Engineer: The target is a chemosensory protein from Ditrysia: MKIFLIFALALAACSAETYTTENDNFDITAVVADTEALRKLTNCFIDKGECDTVGAGFKEDLGEAVEQACKKCTDAQKHIFKHFIAGLKEKLPAENQAFRNKYDPQNKYFVALEEAVAKY

The starting antibody Fv, with heavy (HC) and light (LC) chains each numbered sequentially, is: VH: QVQLVQSGAEVKKPGASVKVSCKASGYTDANRAMHWVRQAPGQGLEWMGRIARDPSDVKYAPRLQDRVTMTRDTSTSTVYMELSSLRSEDTAVYYCARLDRNLQNYWGQGTTVTVSS VL: DVVMTQSPLSLPVTLGQPASISCKSSQSVLSEYNITMLNWFQQRPGQSPRRLIYEVSNRASGVPDRFSGSGSGTDFTLKISRVEAEDVGVYYCMQNLLVPWTFGQGTRLEIK

Predicted starting complex, target first:
């Protein structure tokens, strides 16, 4: 009885902190398929365009998420980040370089980030 | 849990400025974006603007943008809203709030600013 | 500016009965990402506002399930399935798609 209670409390205490989940249903596939939508979102992140509320919300966490290889991301957020990165590399090479320059200027984080989100 | 604690009530004359502070605690969210909303007596809510995590990233309501300045000090987790050239219609309760799309709802206790001659 | 129009502005309700508040936006608040940026706030007497609903129908943390939101396009509804004494206050819809963010005029809910 005590062992199961301690185990249950330990499981509850081991819940990892994650970023807020209100954007976890974001349809990244649709955004990546539309080059102009992807450009708008990326331009928000790199300070070259306006952010709407959704873009501003993602932007709040981007710096930390890149630096920590999405440690605090939910599975849905890792999926979103994986496809954003892949779409940016494929479709928007200039914006991809600007994104890397802003969020990883010393090229220290992106390999670990890409590995962390790869299977999502 | 994040708590938002605002500076105390202010009485000002027309033409003066007021600077209201809002200190966040509960450190995992302490330096996220902060919004300011005001409520004149007996009236509804008016969004004034937002300062992002990056202090240089501000957005103001167009009606107020020539009189409002929002700043922050990330080392103390404090956001400031300064409103200049005060008028009697600026008499209101001023709230700081987390109004991004978060699941959680955080508002300061409000700061009453009274502008009277 | 997006004008948010609430009805009714005054809503007397008998305890235990349902309440319904309408909000209309002057234009679409649907984002490019297919997210409808419509919120509901409650302000109890003498208190700061708190968010009840985000993205039309999602309850914020700690909000009882007697509160529900619905709607599409420019027409939105907040419902309280059974009004309790602590539900007295003013209810605001708010859009957060376009700057400036704008609130409705408020609906004052009172127990009759």
């Amino acid at each position: 009885m005590k062992i199961f209670l301690i185990f249950a409390l330990a499981l509850a205490a081991c819940s990892a902190e994650t970023y807020t989940t209100e954007n976890d249903n974001f349809d990244i596939t649709a955004v990546v398929a539309d080059t102009e939508a992807l450009r708008k979102l990326t331009n928000c992140f790199i300070d070259k365009g306006e952010c709407d509320t959704v873009g501003a919300g993602f932007k709040e966490d981007l710096g930390e998420a890149v630096e920590q290889a999405c440690k605090k991301c939910t599975d849905a957020q890792k999926h979103i980040f994986k496809h954003f990165i892949a779409g940016l590399k494929e479709k928007l090479p200039a914006e991809n370089q600007a994104f890397r320059n802003k969020y990883d200027p010393q090229n220290k984080y992106f390999v670990a980030l890409e590995e962390a989100v790869a299977k999502y | 849990q994040v708590q938002l604690v605002q500076s105390g009530a202010e009485v000002k004359k027309p033409g003066a400025s007021v600077k209201v502070s809002c200190k966040a605690s509960g450190y995992t969210d302490a330096n996220r974006a902060m919004h300011w909303v005001r409520q004149a007596p007996g009236q509804g809510l008016e969004w004034m603007g937002r300062i992002a995590r990056d202090p240089s990233d501000v957005k103001y309501a167009p009606r107020l943008q020539d009189r409002v300045t929002m700043t922050r000090d990330t080392s103390t987790s404090t956001v400031y809203m300064e409103l200049s050239s005060l008028r009697s219609e600026d008499t209101a309760v001023y709230y700081c709030a987390r109004l991004d799309r978060n699941l959680q709802n955080y508002w300061g206790q409000g700061t009453t600013v009274t502008v009277s001659s | 500016d997006v004008v948010m129009t609430q009805s009714p502005l005054s809503l007397p309700v008998t305890l235990g009965q349902p309440a319904s508040i309408s909000c209309k936006s002057s234009q679409s608040v649907l984002s490019e990402y297919n997210i409808t940026m419509l919120n509901w706030f409650q302000q109890r007497p003498g208190q700061s506002p708190r968010r009840l609903i985000y993205e039309v129908s999602n309850r914020a943390s700690g909000v009882p399930d007697r509160f529900s939101g619905s709607g599409s396009g420019t027409d939105f509804t907040l419902k309280i399935s059974r009004v309790e004494a602590e539900d007295v206050g003013v209810y605001y819809c708010m859009q957060n798609l376009l700057v400036p963010w704008t609130f409705g005029q408020g609906t004052r809910l009172e127990i009759k």

Analyst: All structures and changes in binding here are computed predictions, not measurements.

Engineer: The first design is HC A33P + LC Y33F. The HC Ala33 backbone hydrogen-bonds to target Glu60, and LC Tyr33 rests against target Phe26, Val31, Leu41 and Val54. Does this variant show enhanced predicted affinity over the start?

Analyst: No, diminished, so the start remains our template. HC Pro33 touches target Glu60 without the hydrogen bond, and HC Arg53 loses its bond to that residue's backbone. LC Phe33 trades target Val31 for Asp52. Proline's lack of a backbone NH may be responsible, but neither replacement is isolated.

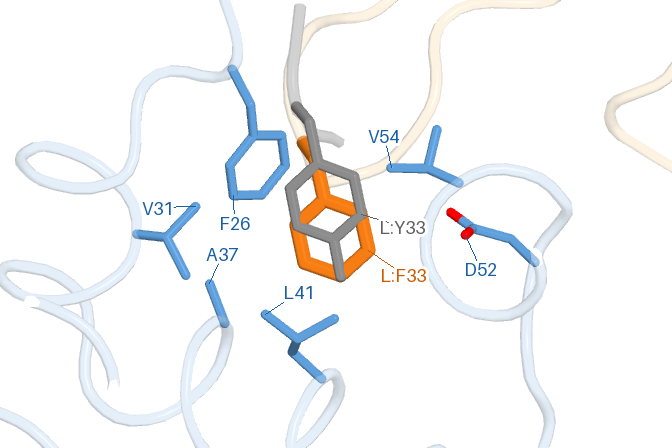
LC Y33F, with the old side chain gray, the new one orange, and target residues including Phe26, Val31, Leu41 and Val54 blue. Here and below, any dashes link polar atoms that lie close in one sampled model; only those that persist from model to model count as bonds in the text.

Engineer: HC Thr28 contacts target Glu17, and HC Arg53 hydrogen-bonds with target Glu60. Claim: HC T28V+R53Q is a better predicted binder than the template. Agree or disagree?

Analyst: Disagree; it is predicted to bind worse, and the template stays. HC Val28 has no steady partner, and HC Gln53 only grazes target Glu60. Losing arginine's bonds to this acidic site is a plausible cost, though either replacement could contribute.

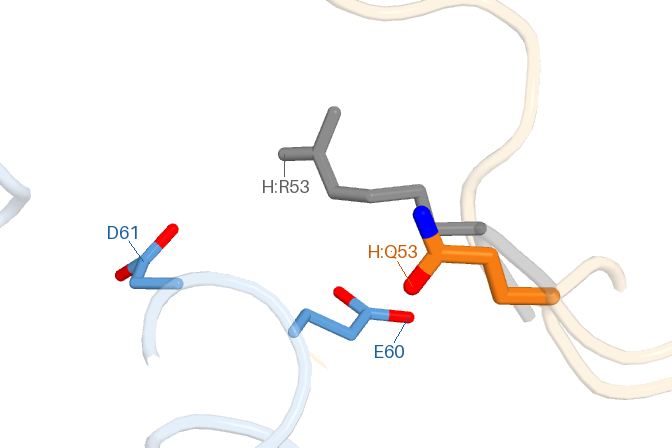
HC R53Q beside target Glu60 and Asp61.

Engineer: HC Asn102 bonds through its backbone to target Glu22, while LC Ala60 has no steady target contact. In the model, does HC N102T + LC A60D tighten or loosen the complex?

Analyst: It tightens the modelled complex, and both replacements enter the template. HC Thr102 keeps the backbone bond and adds packing and hydrogen bonding with target Glu22, while HC Leu103 settles against target Thr20. A hydroxyl suits a carboxylate, which may explain the gain. LC Asp60 makes no lasting contact, but its effect cannot be separated out.

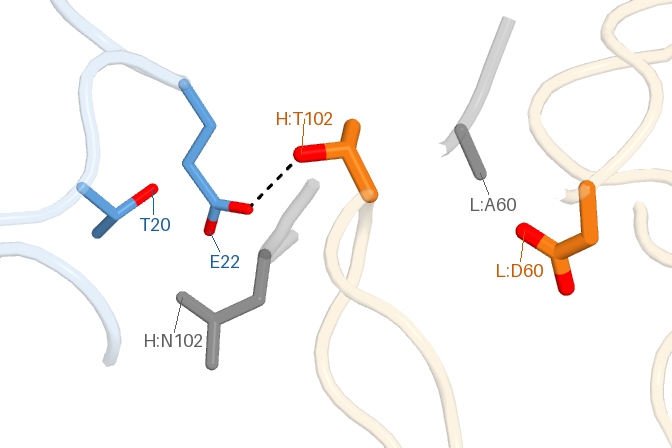
HC N102T + LC A60D, with target Thr20 and Glu22.

Engineer: HC Arg101 hydrogen-bonds to target Asn23 and the Glu22 backbone, and lies against target Thr53. What happens to binding if we go with HC R101E?

Analyst: Nothing really; predicted binding is roughly unchanged, so arginine stays. HC Glu101 bonds through its backbone to target Glu22. Salt bridges from HC Arg53 to target Asp61 and HC Asp57 to target Lys59 disappear, while LC Arg51 forms one with target Glu22. This rearrangement may offset the charge reversal.

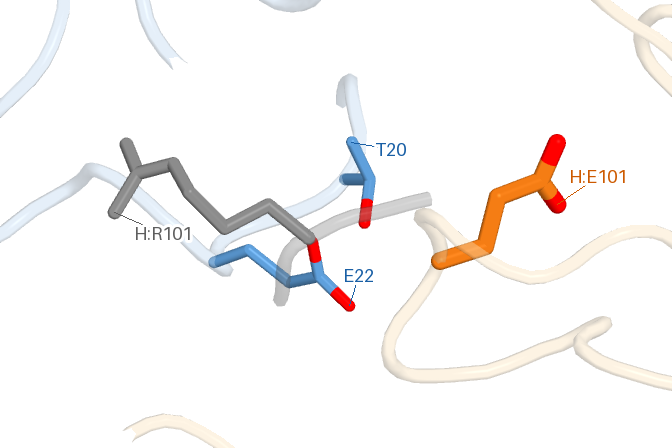
HC R101E near target Thr20 and Glu22, with the old binder laid onto the new pose.

Engineer: HC Asp100 has no steady contact in the template, though it sits near target Glu22 in the starting design. Does HC D100Y show enhanced predicted affinity?

Analyst: Yes, enhanced, and it becomes the template. HC Tyr100 lies against target Thr20 and Glu22. HC Arg32 gains a salt bridge to target Glu22 and a bond to the Gly57 backbone, and HC Arg101 reaches target Asn25, although HC Thr102 and Leu103 give up contacts. The likely benefit is exchanging an acid near another acid for a ring that supplies packing.

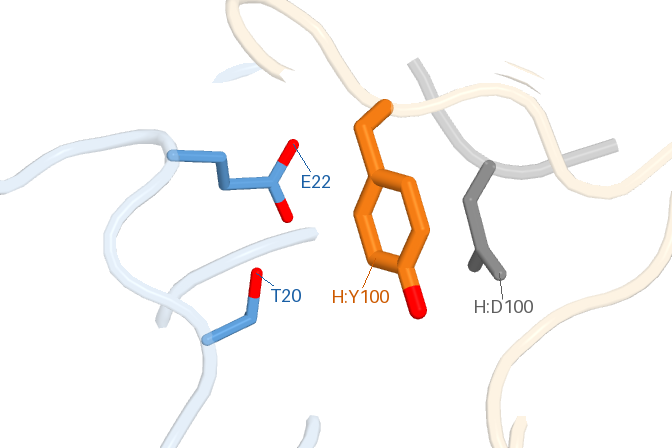
HC D100Y beside target Thr20 and Glu22.

Engineer: LC Val99 makes no consistent target contact. Claim: LC V99P is a better predicted binder than the template. Agree or disagree?

Analyst: Disagree; the prediction is about equal, and the template stands. LC Pro99 only brushes target Glu50 and Cys51, while LC Trp101 gains packing against target Thr53. These contacts seem too modest to matter.

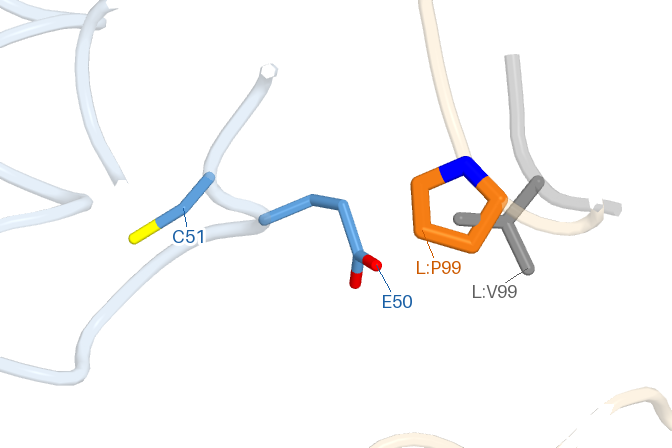
LC V99P beside target Glu50 and Cys51.

Engineer: HC Ala52 grazes target Glu60, and LC Trp101 grazes target Thr53. LC Tyr33 covers target Phe26, Val31, Leu41, Asp52 and Val54. In the model, does HC A52L + LC Y33K+W101Y tighten or loosen the complex?

Analyst: It loosens the modelled complex greatly, so none is kept. HC Leu52 meets target Glu60 and LC Tyr101 hydrogen-bonds to target Thr53, but LC Lys33 retains only target Phe26 and Val31. HC Arg32 and Arg101 lose their recently gained bonds, and HC Asp57 approaches the like-charged target Asp47. A charge on a largely hydrophobic patch is a likely cost, though the replacements are confounded.

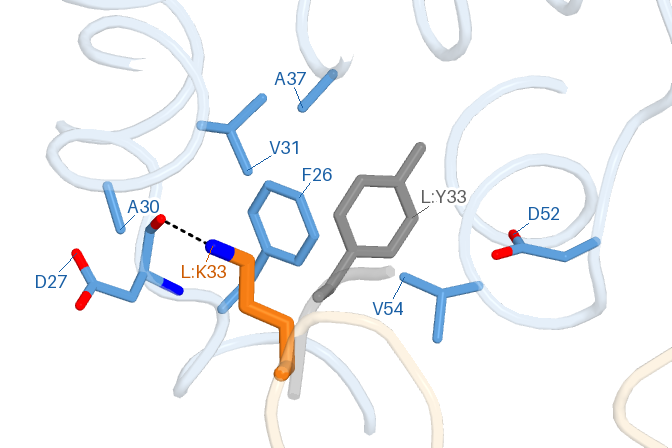
LC Y33K with target residues including Phe26, Val31, Asp52 and Val54.

Engineer: HC Arg53 bonds with target Glu60 and forms a salt bridge with Asp61. HC Arg101 bonds with target Glu22, Asn23 and Asn25 and lies against Thr53 and Val54. What happens to binding if we go with HC R53Y+R101K?

Analyst: Predicted binding gets much weaker, and the template is retained. The model cannot place this variant reliably, so there are no new contacts to explain the result or apportion it between the replacements.

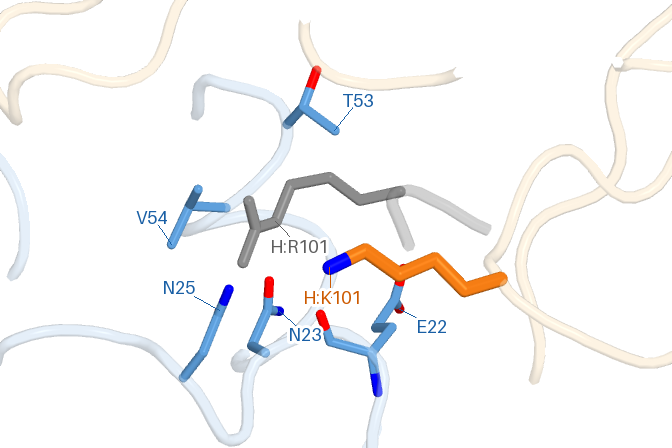
HC R101K, with the variant laid onto the earlier design's pose, near target Glu22, Asn23, Asn25, Thr53 and Val54.

Engineer: HC Tyr100 rests on target Thr20 and Glu22. Does HC Y100F show enhanced predicted affinity over the template?

Analyst: No, comparable, so tyrosine stays. HC Phe100 covers the same residues, suggesting that the ring does the work and the hydroxyl is dispensable.

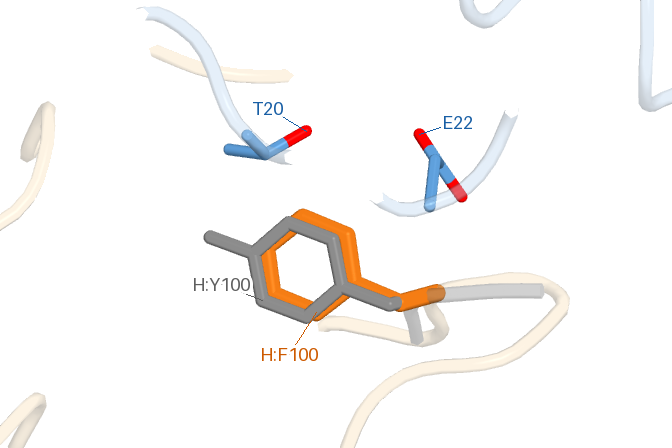
HC Y100F beside target Thr20 and Glu22.

Engineer: LC Tyr33 still spans target Phe26, Val31, Leu41, Asp52 and Val54. Claim: LC Y33L is a better predicted binder than the template. Agree or disagree?

Analyst: Disagree; it is predicted to bind far worse and is dropped. LC Leu33 reaches only target Phe26 and Val54. HC Arg32 also loses its salt bridge to target Glu22, and HC Arg101 its bond to target Asn25. Hydrophobicity alone appears insufficient: this patch probably needs a broad ring, consistent with the design carrying lysine here.

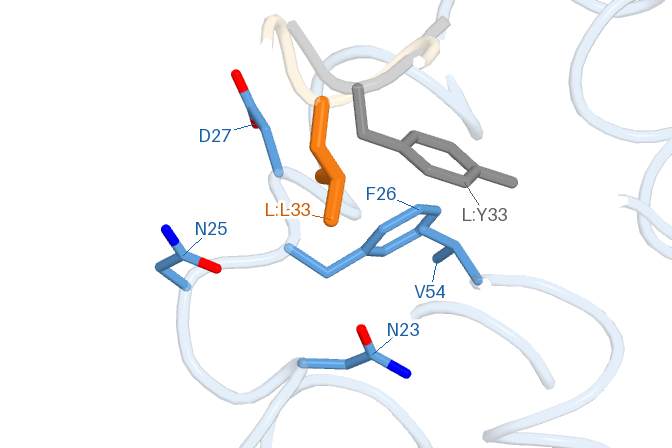
LC Y33L near target Asn25, Phe26 and Val54, with the old binder laid onto the new pose.

Engineer: HC Lys59 forms a salt bridge with target Glu50, and HC Arg101 still engages target Glu22, Asn23, Asn25, Thr53 and Val54. In the model, does HC K59A+R101K tighten or loosen the complex?

Analyst: It loosens the modelled complex sharply, and neither is kept. HC Ala59 loses the bridge. HC Lys101 retains packing and its backbone bond but lacks arginine's side-chain hydrogen bonds, and HC Arg32 loses its bonds to target Glu22 and Gly57. Both designs with HC Lys101 fare badly, yet each removes another charged contact, and glutamate is tolerated there on an earlier template. The cause remains open.

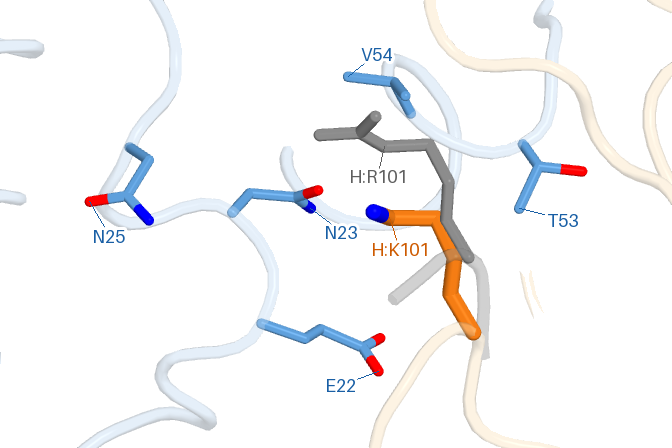
HC R101K beside target Glu22, Asn23, Asn25, Thr53 and Val54.

Engineer: LC Met37 only skims target Thr53 and Val54. What happens to binding if we go with LC M37F?

Analyst: Predicted binding improves, and this becomes the template. LC Phe37 sits against target Asp52, Thr53 and Val54, and LC Glu32 gains contact with target Ala37, although LC Asn96 loses its backbone bond to target Thr53. A rigid ring probably fills this space better than flexible methionine.

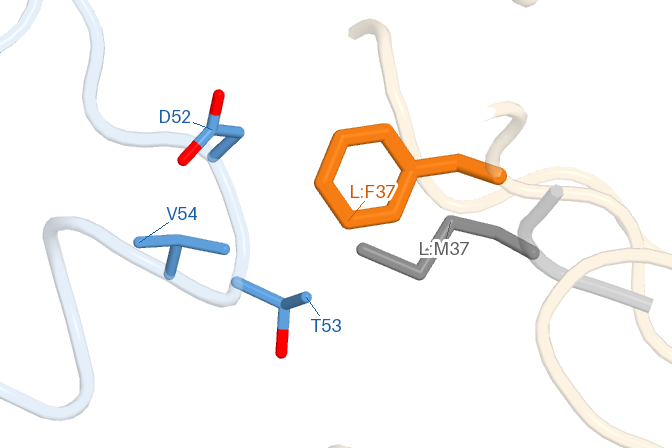
LC M37F beside target Asp52, Thr53 and Val54.

Engineer: Neither HC Ala30 nor LC Leu98 contacts the target steadily. Does HC A30T + LC L98G show enhanced predicted affinity?

Analyst: No, comparable, and the template holds. Neither new residue finds a partner. LC Asn96 regains its bond to target Thr53 while HC Asp57 loses its salt bridge to target Lys59, changes that may cancel.

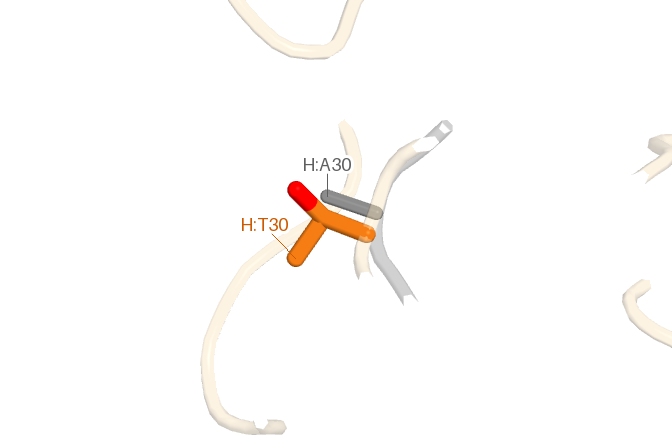
HC A30T, with no target residue close enough to be drawn.

Engineer: LC Glu32 lies against target Ala37 and Lys40, LC Leu98 has no steady partner, and LC Val99 brushes target Glu50. Claim: LC E32V+L98G+V99P is a better predicted binder than the template. Agree or disagree?

Analyst: Agree, it is predicted to bind better, and all three are kept. LC Val32 preserves the packing, Gly98 makes no steady contact, and Pro99 grazes target Glu50 and Cys51. LC Tyr33 now hydrogen-bonds to target Asp52 instead of the Leu41 backbone, and the LC Asn96 and Leu97 backbones bond to target Thr53, while some HC contacts lapse. The LC loops may be seating better. L98G and V99P bring no gain in earlier designs, so E32V or the combination could be responsible.

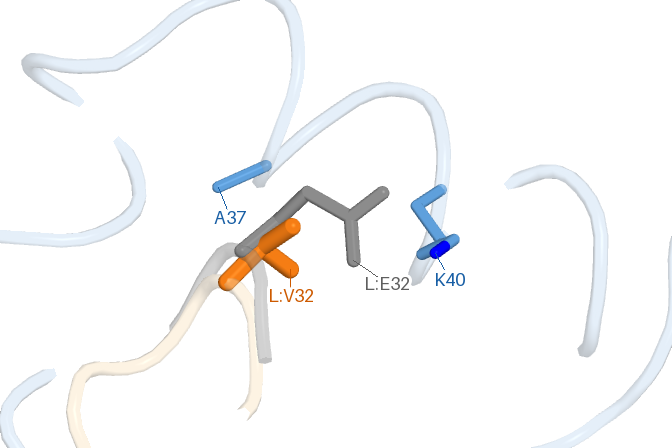
LC E32V beside target Ala37 and Lys40.

Engineer: HC Thr28 rests against target Glu17. In the model, does HC T28N tighten or loosen the complex?

Analyst: Neither; modelled binding is essentially unchanged, so threonine stays. HC Asn28 only skims target Glu17, suggesting that this contact contributes little.

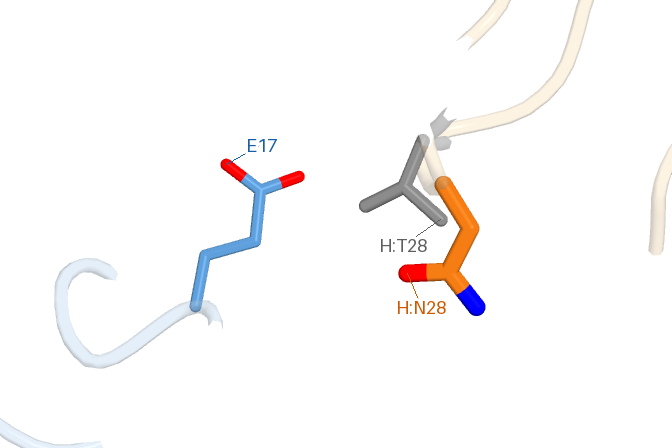
HC T28N beside target Glu17.

Engineer: Which design is best overall?

Analyst: The one carrying HC D100Y+N102T and LC E32V+M37F+A60D+L98G+V99P. It is predicted to bind far better than the start, with a confidently modelled interface. Its sequence is: VH: QVQLVQSGAEVKKPGASVKVSCKASGYTDANRAMHWVRQAPGQGLEWMGRIARDPSDVKYAPRLQDRVTMTRDTSTSTVYMELSSLRSEDTAVYYCARLYRTLQNYWGQGTTVTVSS VL: DVVMTQSPLSLPVTLGQPASISCKSSQSVLSVYNITFLNWFQQRPGQSPRRLIYEVSNRDSGVPDRFSGSGSGTDFTLKISRVEAEDVGVYYCMQNLGPPWTFGQGTRLEIK

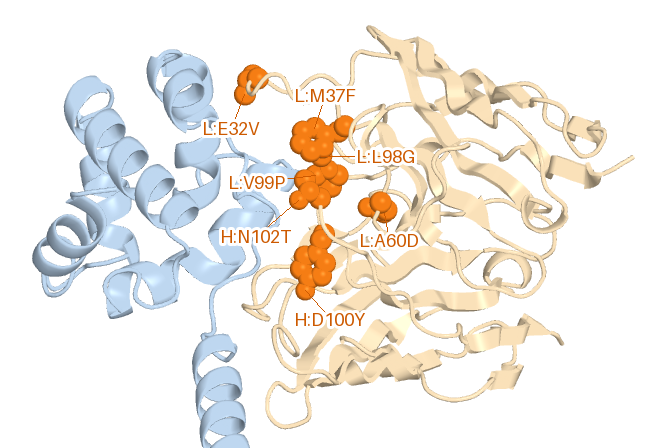
The whole final complex, with the target pale blue, the binder pale orange, and side chains that differ from the start as orange spheres.

Engineer: What does this target want from a binder?

Analyst: The predictions most clearly favor aromatic rings: LC Tyr33 across the target's Phe26, Val31, Leu41 and Val54 patch, LC Phe37 against target Thr53, and tyrosine or phenylalanine at HC 100 against target Thr20 and Glu22. With less direct evidence, they favor basic residues facing the target's acids: HC Arg32 at Glu22 and Asp61, HC Arg53 at Glu60 and Asp61, and HC Lys59 at Glu50. HC Thr102 and LC Val32, Gly98 and Pro99 have support only in combinations.

They argue against leucine at LC 33 and aspartate at HC 100. Combined replacements also caution against lysine at LC 33 or HC 101, proline at HC 33, where the backbone bonds to the target, and removing the positive charge at HC 53 or 59.